This post follows a nanobody against the Lipid/polyisoprenoid-binding YceI-like domain-containing protein from Mycobacteriaceae. Residues are numbered sequentially along each chain shown.

Target sequence: MSAVTTFLSSPEAVGVWSLDTEQSSIRFENGTMWGALKVRGAFTDFSGSGEIKDAKTVSGRIDIKAASIDTGLGTRDHDLRRSNFFDTDHYPDITIVVKSGEPAGGDAARLNADLTVKGITGPLPLKVDITPLGDGGVRLTTETTVTRKQFAVEGNFLGMVGNKTKLKASVVFRKV

Starting nanobody: EVQLVESGGGLVQAGGSLRLSCVASGIPLSNHANAWYRQPPGNERDWVATIRGRKTNYADSVKGRFTVSRDNAKNTLYLQMNSLEPEDTATYYCWDNAHLIWGQGTLVTVSS

Folding the sequences together gives this model.
Amino acid sequence: MSAVTTFLSSPEAVGVWSLDTEQSSIRFENGTMWGALKVRGAFTDFSGSGEIKDAKTVSGRIDIKAASIDTGLGTRDHDLRRSNFFDTDHYPDITIVVKSGEPAGGDAARLNADLTVKGITGPLPLKVDITPLGDGGVRLTTETTVTRKQFAVEGNFLGMVGNKTKLKASVVFRKV
Amino acid sequence: EVQLVESGGGLVQAGGSLRLSCVASGIPLSNHANAWYRQPPGNERDWVATIRGRKTNYADSVKGRFTVSRDNAKNTLYLQMNSLEPEDTATYYCWDNAHLIWGQGTLVTVSS
Repeated sequence: MSAVTTFLSSPEAVGVWSLDTEQSSIRFENGTMWGALKVRGAFTDFSGSGEIKDAKTVSGRIDIKAASIDTGLGTRDHDLRRSNFFDTDHYPDITIVVKSGEPAGGDAARLNADLTVKGITGPLPLKVDITPLGDGGVRLTTETTVTRKQFAVEGNFLGMVGNKTKLKASVVFRKV
Repeated sequence: EVQLVESGGGLVQAGGSLRLSCVASGIPLSNHANAWYRQPPGNERDWVATIRGRKTNYADSVKGRFTVSRDNAKNTLYLQMNSLEPEDTATYYCWDNAHLIWGQGTLVTVSS
């Protein structure tokens, strides 16, 4: 029996969970042409909630302010907010909606989620590791690859930014 | 009653061509976004191509070989697949972003 299965079956799991933004991060990196360099960044403004009704009924949502993108270069961040990148004036939110989840062995779970960027929604299957924090909170960590052209995030700095984006998330949820 | 139905799959030799169709019924295809995905045997469903308005985007693995298009009068999304390779073998799915619905899939097998 996995630790995730045990947790989901416990009465402590049932309820509404809120994302603790202060202890969470949503980071990304892109390779460049030939893979020698990486462009790294984070989204700094996000919120979320989740609900566990029983071991088989889990849901959740993370809302990310696209304009909060921070790659450490102000001119690049400005360009990323423009129409051929995130177009943040028209599409202020990037959303992740978890529709269901199931244990994946050990401390892992698989989440059936959708990702919406620039108004385009596509599947985002996630494998997350769940770590209890000892104070009642849980940390979910995941790495996954997203194809940015799938969401019409088409801009490129002279062909130097790859189409694949590695998403690295470490998010803390606390029961409400 | 609302559904997307793919057709046009089948067995084709490497280097060949197929045209897939996805007919929407019960809804008009949106002018926002429609897409093709594919699921190779034993693998995850992968994005192939998207059309939104007149704008198209393609996965790197198919760019230059595949073309997505839409005929609003026939309420149909198309995928023209040229220069097919064995790695293109998959079940191909149609996606409508406005209604968040999938088609049932059509199998494409590319033999070497």

Every structure and every ranking below is a computer prediction; nothing here was measured in a laboratory.

## Round 1: Arg52Lys/Asn97Gly

What happens when two polar binder residues are trimmed at once? Arg52, in CDR2, hydrogen-bonds to the backbone of the target's Lys118 and packs against Ile120. Asn97, in CDR3, hydrogen-bonds to the backbone of Gly119 and Thr121 and also leans on Ile120. The changes put lysine at 52 and glycine at 97.

The pair is predicted to bind far worse, so the starting design remains the current lead. The model no longer settles on a trustworthy placement, leaving no new contacts to read. One likely factor is that glycine has no side chain with which to replace asparagine's hydrogen bonds, though the pair can't be separated.

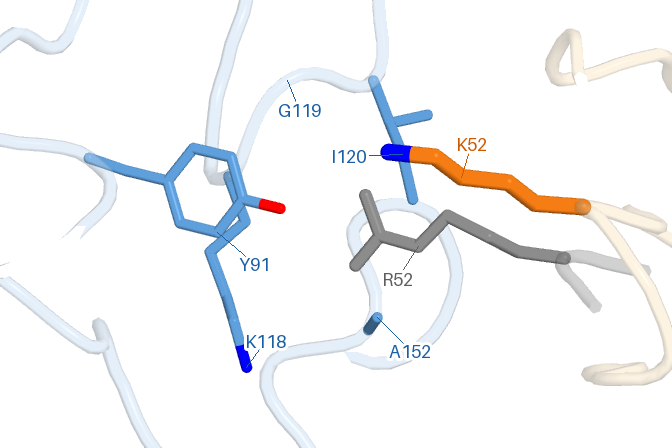
Arg52Lys in close-up, with the old side chain in gray, the new one in orange and target residues Tyr91, Lys118, Gly119, Ile120 and Ala152 in blue. Here and below, any dashes link polar atoms that lie close in one sampled model; the text goes by what most predictions agree on, which may be fewer bonds.

## Round 2: Asn57Ser/Asn97Gly/Leu100Ile

Can smaller or reshaped side chains serve both loops? In CDR2, Asn57 packs on the target's Lys149 and Glu154 and hydrogen-bonds to Glu154. In CDR3, Asn97 makes the contacts just described, and Leu100 rests on Thr121. They become serine, glycine and isoleucine.

Computed binding goes down sharply, and the lead is unchanged. Again there is no reliable pose. Glycine at 97 gives up the same polar contacts as before, which may contribute, but nothing here isolates it from the other two changes.

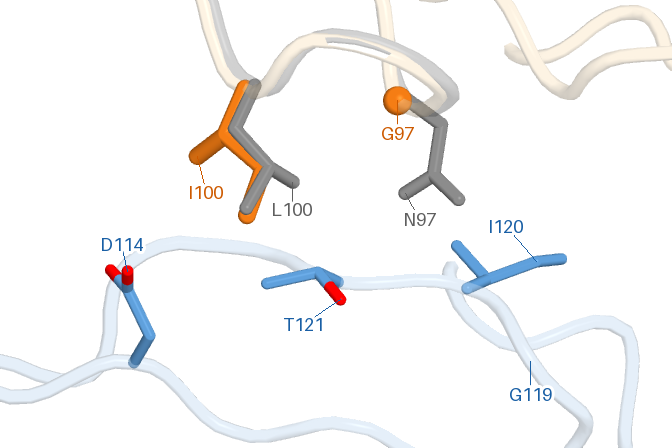
Asn97Gly and Leu100Ile laid onto the earlier design's pose, near target residues Asp114, Gly119, Ile120 and Thr121.

## Round 3: Trp95Gln/Asn97Met

Could CDR3 swap an aromatic for a polar chain, and a polar chain for a greasy one? Trp95 packs on the target's Thr121 and hydrogen-bonds to its backbone, while Asn97 bonds to the backbone of Gly119 and Thr121. The changes are glutamine at 95 and methionine at 97.

This version is a far poorer predicted binder, and the lead stays put. The model offers no dependable placement. A plausible reading is that glutamine lacks tryptophan's broad aromatic surface and methionine lacks asparagine's hydrogen-bonding ability; which loss matters more is unknown.

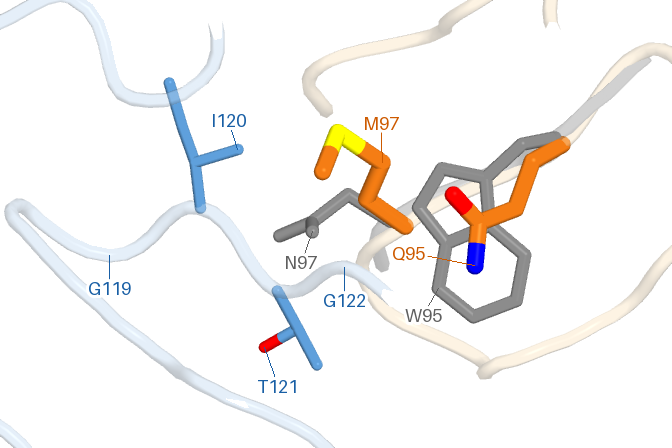
Trp95Gln and Asn97Met laid onto the earlier design's pose, near target residues Gly119, Ile120, Thr121 and Gly122.

## Round 4: Thr50Ser/Arg52Lys/Asn57Asp

What if all the changes fall in CDR2? Thr50 only grazes the target's Gln150, Arg52 holds the Lys118 backbone and Ile120, and Asn57 sits against Lys149 and Glu154. They become serine, lysine and aspartate.

The trio is expected to reduce affinity by a wide margin, so the lead carries on as it was. With no confident placement, the cause has to be inferred. Aspartate brings a negative charge beside the target's negative Glu154, a probable source of repulsion, even though positive Lys149 is also close.

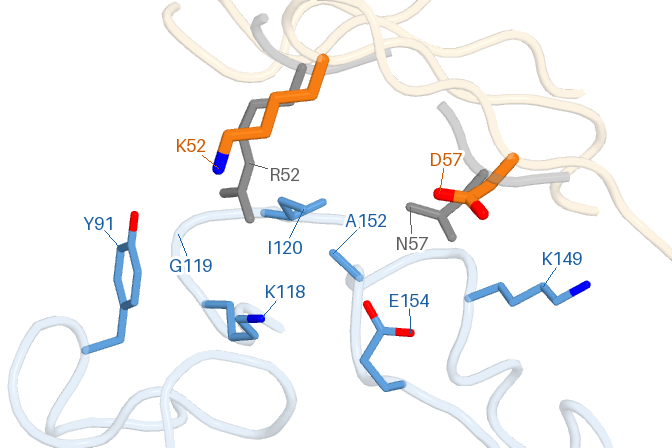
Arg52Lys and Asn57Asp in close-up, with target residues Tyr91, Lys118, Gly119, Ile120, Lys149, Ala152 and Glu154.

## Round 5: Ala33Pro/Asn57Pro

Does proline suit these loops? Ala33, in CDR1, has only a faint contact with the target's Ile120. Asn57 touches Lys149 and Glu154 and hydrogen-bonds to the latter. Both become proline.

The double change ranks worse, and the lead is kept. This time the pose is readable: Pro33 still just brushes Ile120, while Pro57 keeps Lys149 but loses Glu154. Tyr58 gains a hydrogen bond from its own backbone to Lys149, and Arg52 loses its bond to the Lys118 backbone. Proline's side chain cannot form hydrogen bonds, which probably explains the lost Glu154 bond.

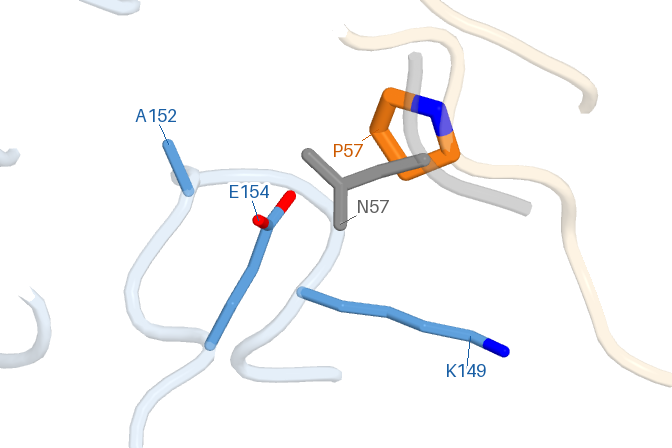
Asn57Pro in close-up, with target residues Lys149, Ala152 and Glu154.

## Round 6: Asn57Ala/Asn97His

Can alanine in CDR2 pair with a ring in CDR3? Asn57 contributes its contacts with the target's Lys149 and Glu154, and Asn97 its hydrogen bonds to the backbone of Gly119 and Thr121. Alanine goes in at 57 and histidine at 97.

Computed binding falls steeply, and the lead does not move. No trustworthy pose emerges. Alanine cannot hydrogen-bond through its side chain, so the link to Glu154 is likely gone. Histidine is polar but bulkier than asparagine, and its own effect can't be told apart.

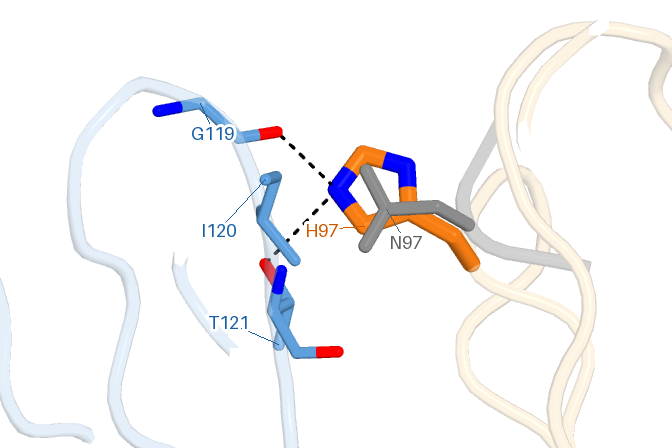
Asn97His in close-up, with target residues Gly119, Ile120 and Thr121.

## Round 7: Asn97Ser/His99Ser

Is a short polar side chain enough at 97? Asn97 bonds to the backbone of the target's Gly119 and Thr121 and packs on Ile120; His99, also in CDR3, has no steady contact. Both become serine.

This pair is a poorer predicted binder, and the lead survives. Ser97 keeps the hydrogen bond to the Thr121 backbone but not the one to Gly119, nor the packing on Ile120. Trp95 shifts its packing from Thr121 to Gly122 and Pro123. Serine's shorter reach is a reasonable explanation for the missing contacts.

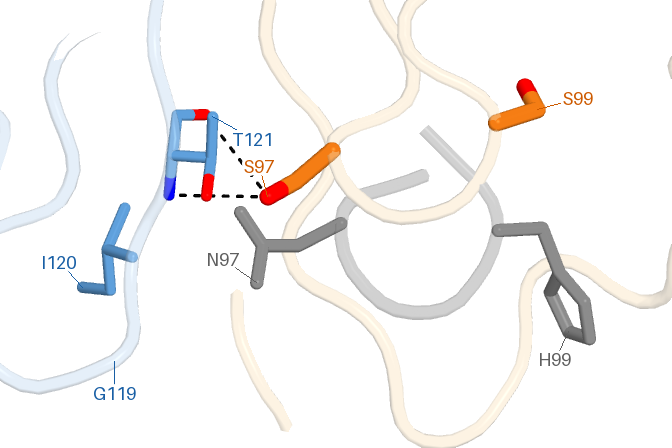
Asn97Ser and His99Ser in close-up, with target residues Gly119, Ile120 and Thr121.

## Round 8: Thr56Ala/Leu100Lys

What does a positive charge do at the tip of CDR3? Leu100 packs on the target's Thr121, while Thr56, in CDR2, has no steady contact. The changes are lysine at 100 and alanine at 56.

The design is predicted to bind better, and both changes pass into a new current lead. Lys100 still packs on Thr121, Ala56 touches nothing steadily, and Asn57 loses its packing on Lys149. These contacts don't account for the gain, and the two changes can't be credited separately.

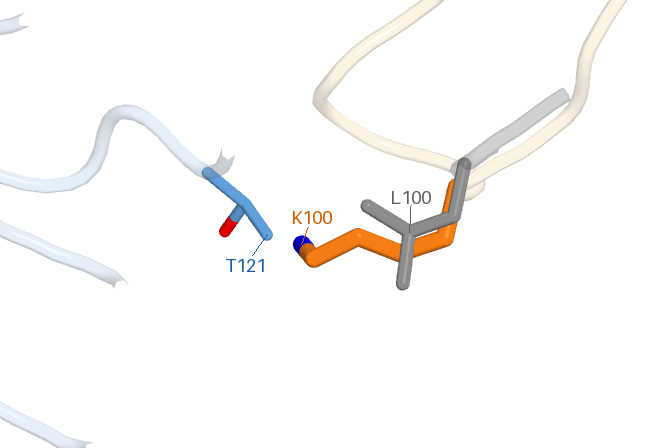
Leu100Lys in close-up, with target residue Thr121.

## Round 9: Arg52Thr/Asn57Ile

Can CDR2 trade polar reach for compact, branched side chains? In the current lead, Arg52 hydrogen-bonds to the backbone of the target's Lys118 and packs on Ile120, while Asn57 bonds to and packs on Glu154. Threonine replaces the first and isoleucine the second.

The result ranks far worse, leaving the lead in place. The model finds no convincing pose. Threonine is much shorter than arginine and uncharged, so it probably cannot span the same distance; isoleucine's share of the blame stays open.

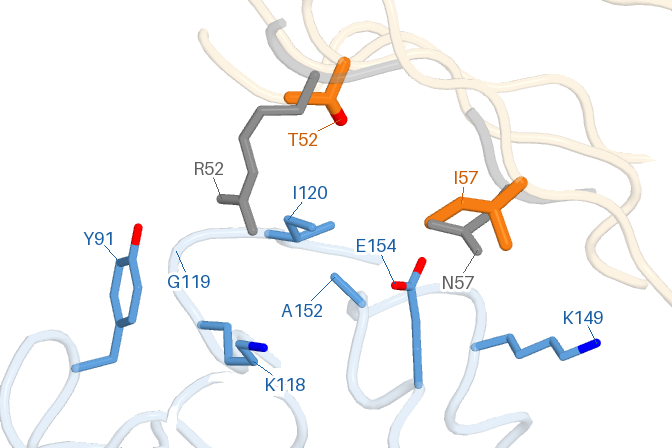
Arg52Thr and Asn57Ile in close-up, with target residues Tyr91, Lys118, Gly119, Ile120, Lys149, Ala152 and Glu154.

## Round 10: Ser30Gly/Asn34Met

Do residues away from the interface matter? Ser30 and Asn34 both belong to CDR1, and neither has a steady contact with the target. They become glycine and methionine.

The pair is expected to enhance affinity, so both changes join the lead. Neither new residue touches the target steadily. The contacts offer no explanation; an indirect effect on the nanobody itself is possible, but not shown.

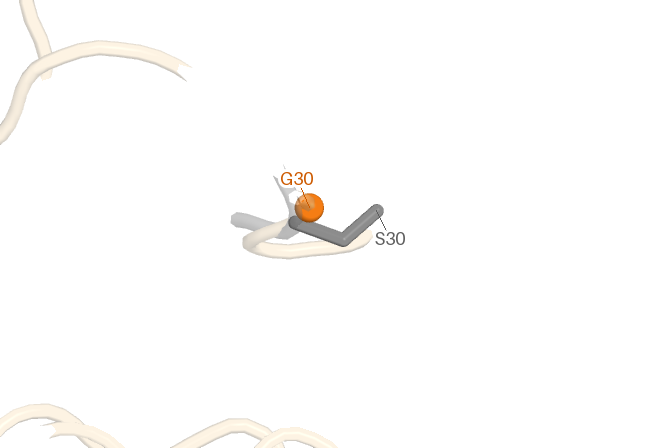
Ser30Gly in close-up, with no target residue near enough to be drawn.

## Round 11: Asn57Ile/Asn97Ser/Lys100Ser

How do a greasy CDR2 residue and two CDR3 serines work together? In the lead, Asn57 packs on the target's Lys149 and Glu154 and bonds to Glu154, Asn97 bonds to the backbone of Gly119 and Thr121, and Lys100 packs on Thr121. They become isoleucine, serine and serine.

Computed binding goes up, and all three changes are carried forward. Ile57 packs on Lys149, Ala152 and Glu154. Ser97 bonds to the Thr121 backbone and packs there, and Ser100 hydrogen-bonds to Asp114. Elsewhere, Asp60 gains a salt bridge with Lys149, Thr50 a bond to the Gln150 backbone, and Trp95 packing on Gly122. The broader contact network may explain the gain, with no single change earning the credit.

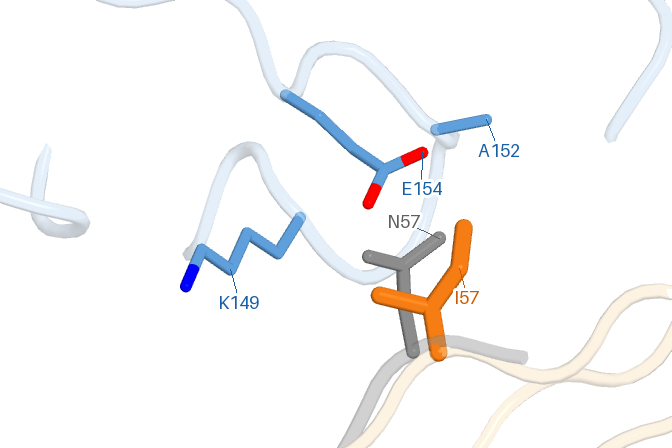
Asn57Ile in close-up, with target residues Lys149, Ala152 and Glu154.

## Round 12: Arg52Tyr/His99Ser

Can an aromatic ring stand in for Arg52? That arginine bonds to the target's Lys118 backbone and packs on Ile120, whereas His99 makes no steady contact. Tyrosine and serine take their places.

Computed binding stays about level, so the lead is retained. Tyr52 still packs on Ile120 but drops the backbone bond. Thr50 loses its bond to Gln150, and Lys55 its salt bridge with Glu154. In exchange, Asp46 pairs with Lys164, Ile57 reaches Gln150 and Asp60 packs on Lys149. Gains and losses may roughly cancel.

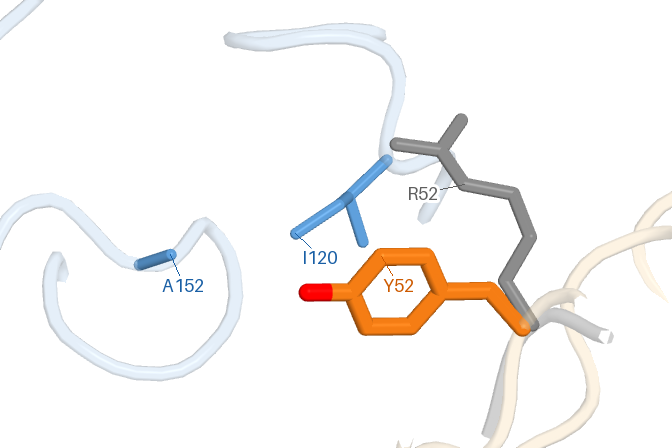
Arg52Tyr, with the old binder laid onto the new pose, near target residues Ile120 and Ala152.

## Round 13: Pro28Thr/Arg52Tyr/His99Ser

Does a further CDR1 change alter that picture? Pro28 and His99 have no steady target contact, while Arg52 holds the Lys118 backbone and Ile120. The changes are threonine, serine and tyrosine respectively.

Predicted affinity is again much the same, and the lead stands. Tyr52 packs on Ile120, and Thr28 and Ser99 touch nothing steadily. The bonds from Thr50 to Gln150 and Lys55 to Glu154 disappear, while Ile57 gains Gln150, Trp95 gains Asp114, and Ala33 moves from Ile120 to Thr121. Tyrosine's aromatic surface probably preserves the Ile120 contact.

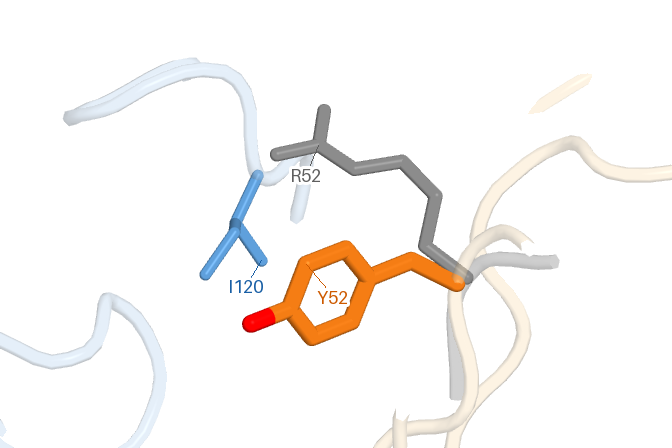
Arg52Tyr, with the old binder laid onto the new pose, near target residue Ile120.

## Round 14: Arg52Gln/Lys55Arg

What if the long polar residues of CDR2 are reshuffled? Arg52 bonds to the target's Lys118 backbone and packs on Ile120; Lys55 forms a salt bridge with Glu154. Glutamine and arginine replace them.

The new version ranks about equal to the lead, which is kept. The pose shifts: Gln52 bonds to the backbone of Gly119 and Thr121, while Arg55 packs on Ile120 instead of pairing with Glu154. Ile57 leaves Lys149 for Ile120 and Gln150, Ala33 moves from Ile120 to Thr121, and Thr50 loses its backbone bond. Glutamine's polar side chain likely helps by finding substitute hydrogen bonds.

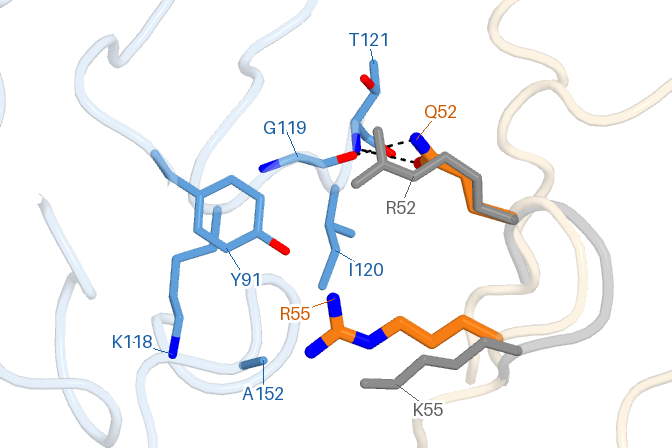
Arg52Gln and Lys55Arg, with the old binder laid onto the new pose, near target residues Tyr91, Lys118, Gly119, Ile120, Thr121 and Ala152.

## Round 15: Arg52Phe/Ser100Leu

Can both loops lean on greasy contacts? Arg52 supplies its Lys118 backbone bond and Ile120 packing, and Ser100 a hydrogen bond to the target's Asp114. Phenylalanine and leucine go in.

The pair is a far worse predicted binder, so the lead holds. Phe52 packs on Ile120 and Ala152, and Leu100 on Thr121, yet both original hydrogen bonds vanish. Neither new side chain can form such bonds, a likely part of the cost, though the two changes remain entangled.

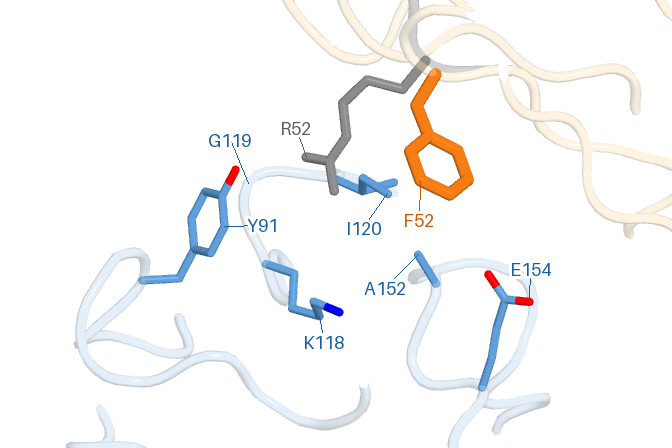
Arg52Phe in close-up, with target residues Tyr91, Lys118, Gly119, Ile120, Ala152 and Glu154.

## Round 16: Tyr58Asn/Ser97Gly

How much do these two side chains contribute now? Tyr58, in CDR2, scarcely meets the target's Lys149, while Ser97 bonds to the Thr121 backbone and packs on that residue. They become asparagine and glycine.

Predicted binding is essentially unchanged, and the lead remains. Asn58 makes no steady contact and Gly97 only skims Thr121. Trp95 gains packing on Asp114, and Ser100 a hydrogen bond to Lys99. Those new contacts may offset what glycine gives up.

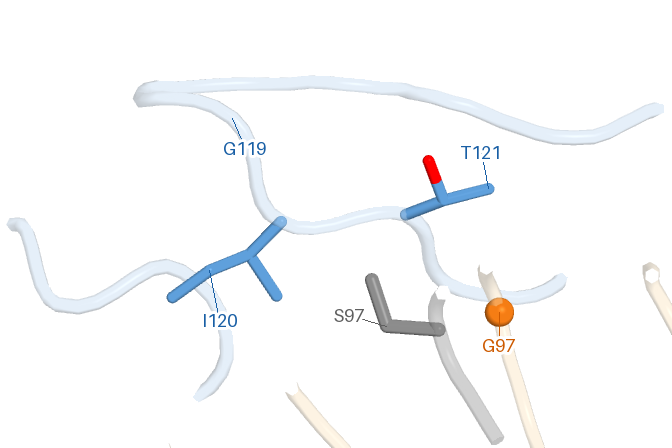
Ser97Gly in close-up, with target residues Gly119, Ile120 and Thr121.

## What this target wants from a binder

The overall best is the design reached in round 11, predicted to bind far better than the starting nanobody. It carries Ser30Gly, Asn34Met, Thr56Ala, Asn57Ile, Asn97Ser and Leu100Ser.

Final nanobody: EVQLVESGGGLVQAGGSLRLSCVASGIPLGNHAMAWYRQPPGNERDWVATIRGRKAIYADSVKGRFTVSRDNAKNTLYLQMNSLEPEDTATYYCWDSAHSIWGQGTLVTVSS

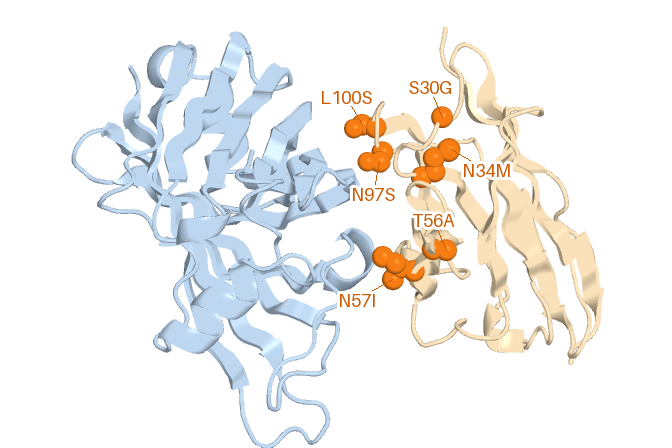
The whole final complex, with the target in pale blue, the binder in pale orange and the side chains that differ from the start as orange spheres.

The predictions favor an aromatic base: Tyr37 and Trp102 against the target's Pro123, Trp47 across Thr147, Lys149 and Gln150, and Trp95 over Thr121, Gly122 and Pro123. Only Trp95 was varied, and its swap to glutamine came with another change, so keeping these aromatics is advice drawn mainly from their contacts.

Charge matters around them. Asp60 suits the positive Lys149, and Lys55 suits the negative Glu154, although round 14 held level without that second salt bridge.

At 52, the predictions favor a side chain that reaches Ile120 or the nearby backbone. Arginine does both, and tyrosine and glutamine appear in designs that hold level; lysine, threonine and phenylalanine appear only in much weaker ones. At 57, isoleucine works in the best design but failed alongside Thr52, so its value depends on its partners. Serine, aspartate, alanine and proline there all came in losing combinations.

At 97, a small residue fits the final setting: serine is in the best design, and glycine held level there after failing in earlier ones. Methionine and histidine appeared only in large losses. At 100, polar side chains look safer, with serine meeting Asp114, while isoleucine and leucine arrived in designs that fell far behind. Above all, the predictions warn against giving up backbone hydrogen bonds unless other contacts make up for them.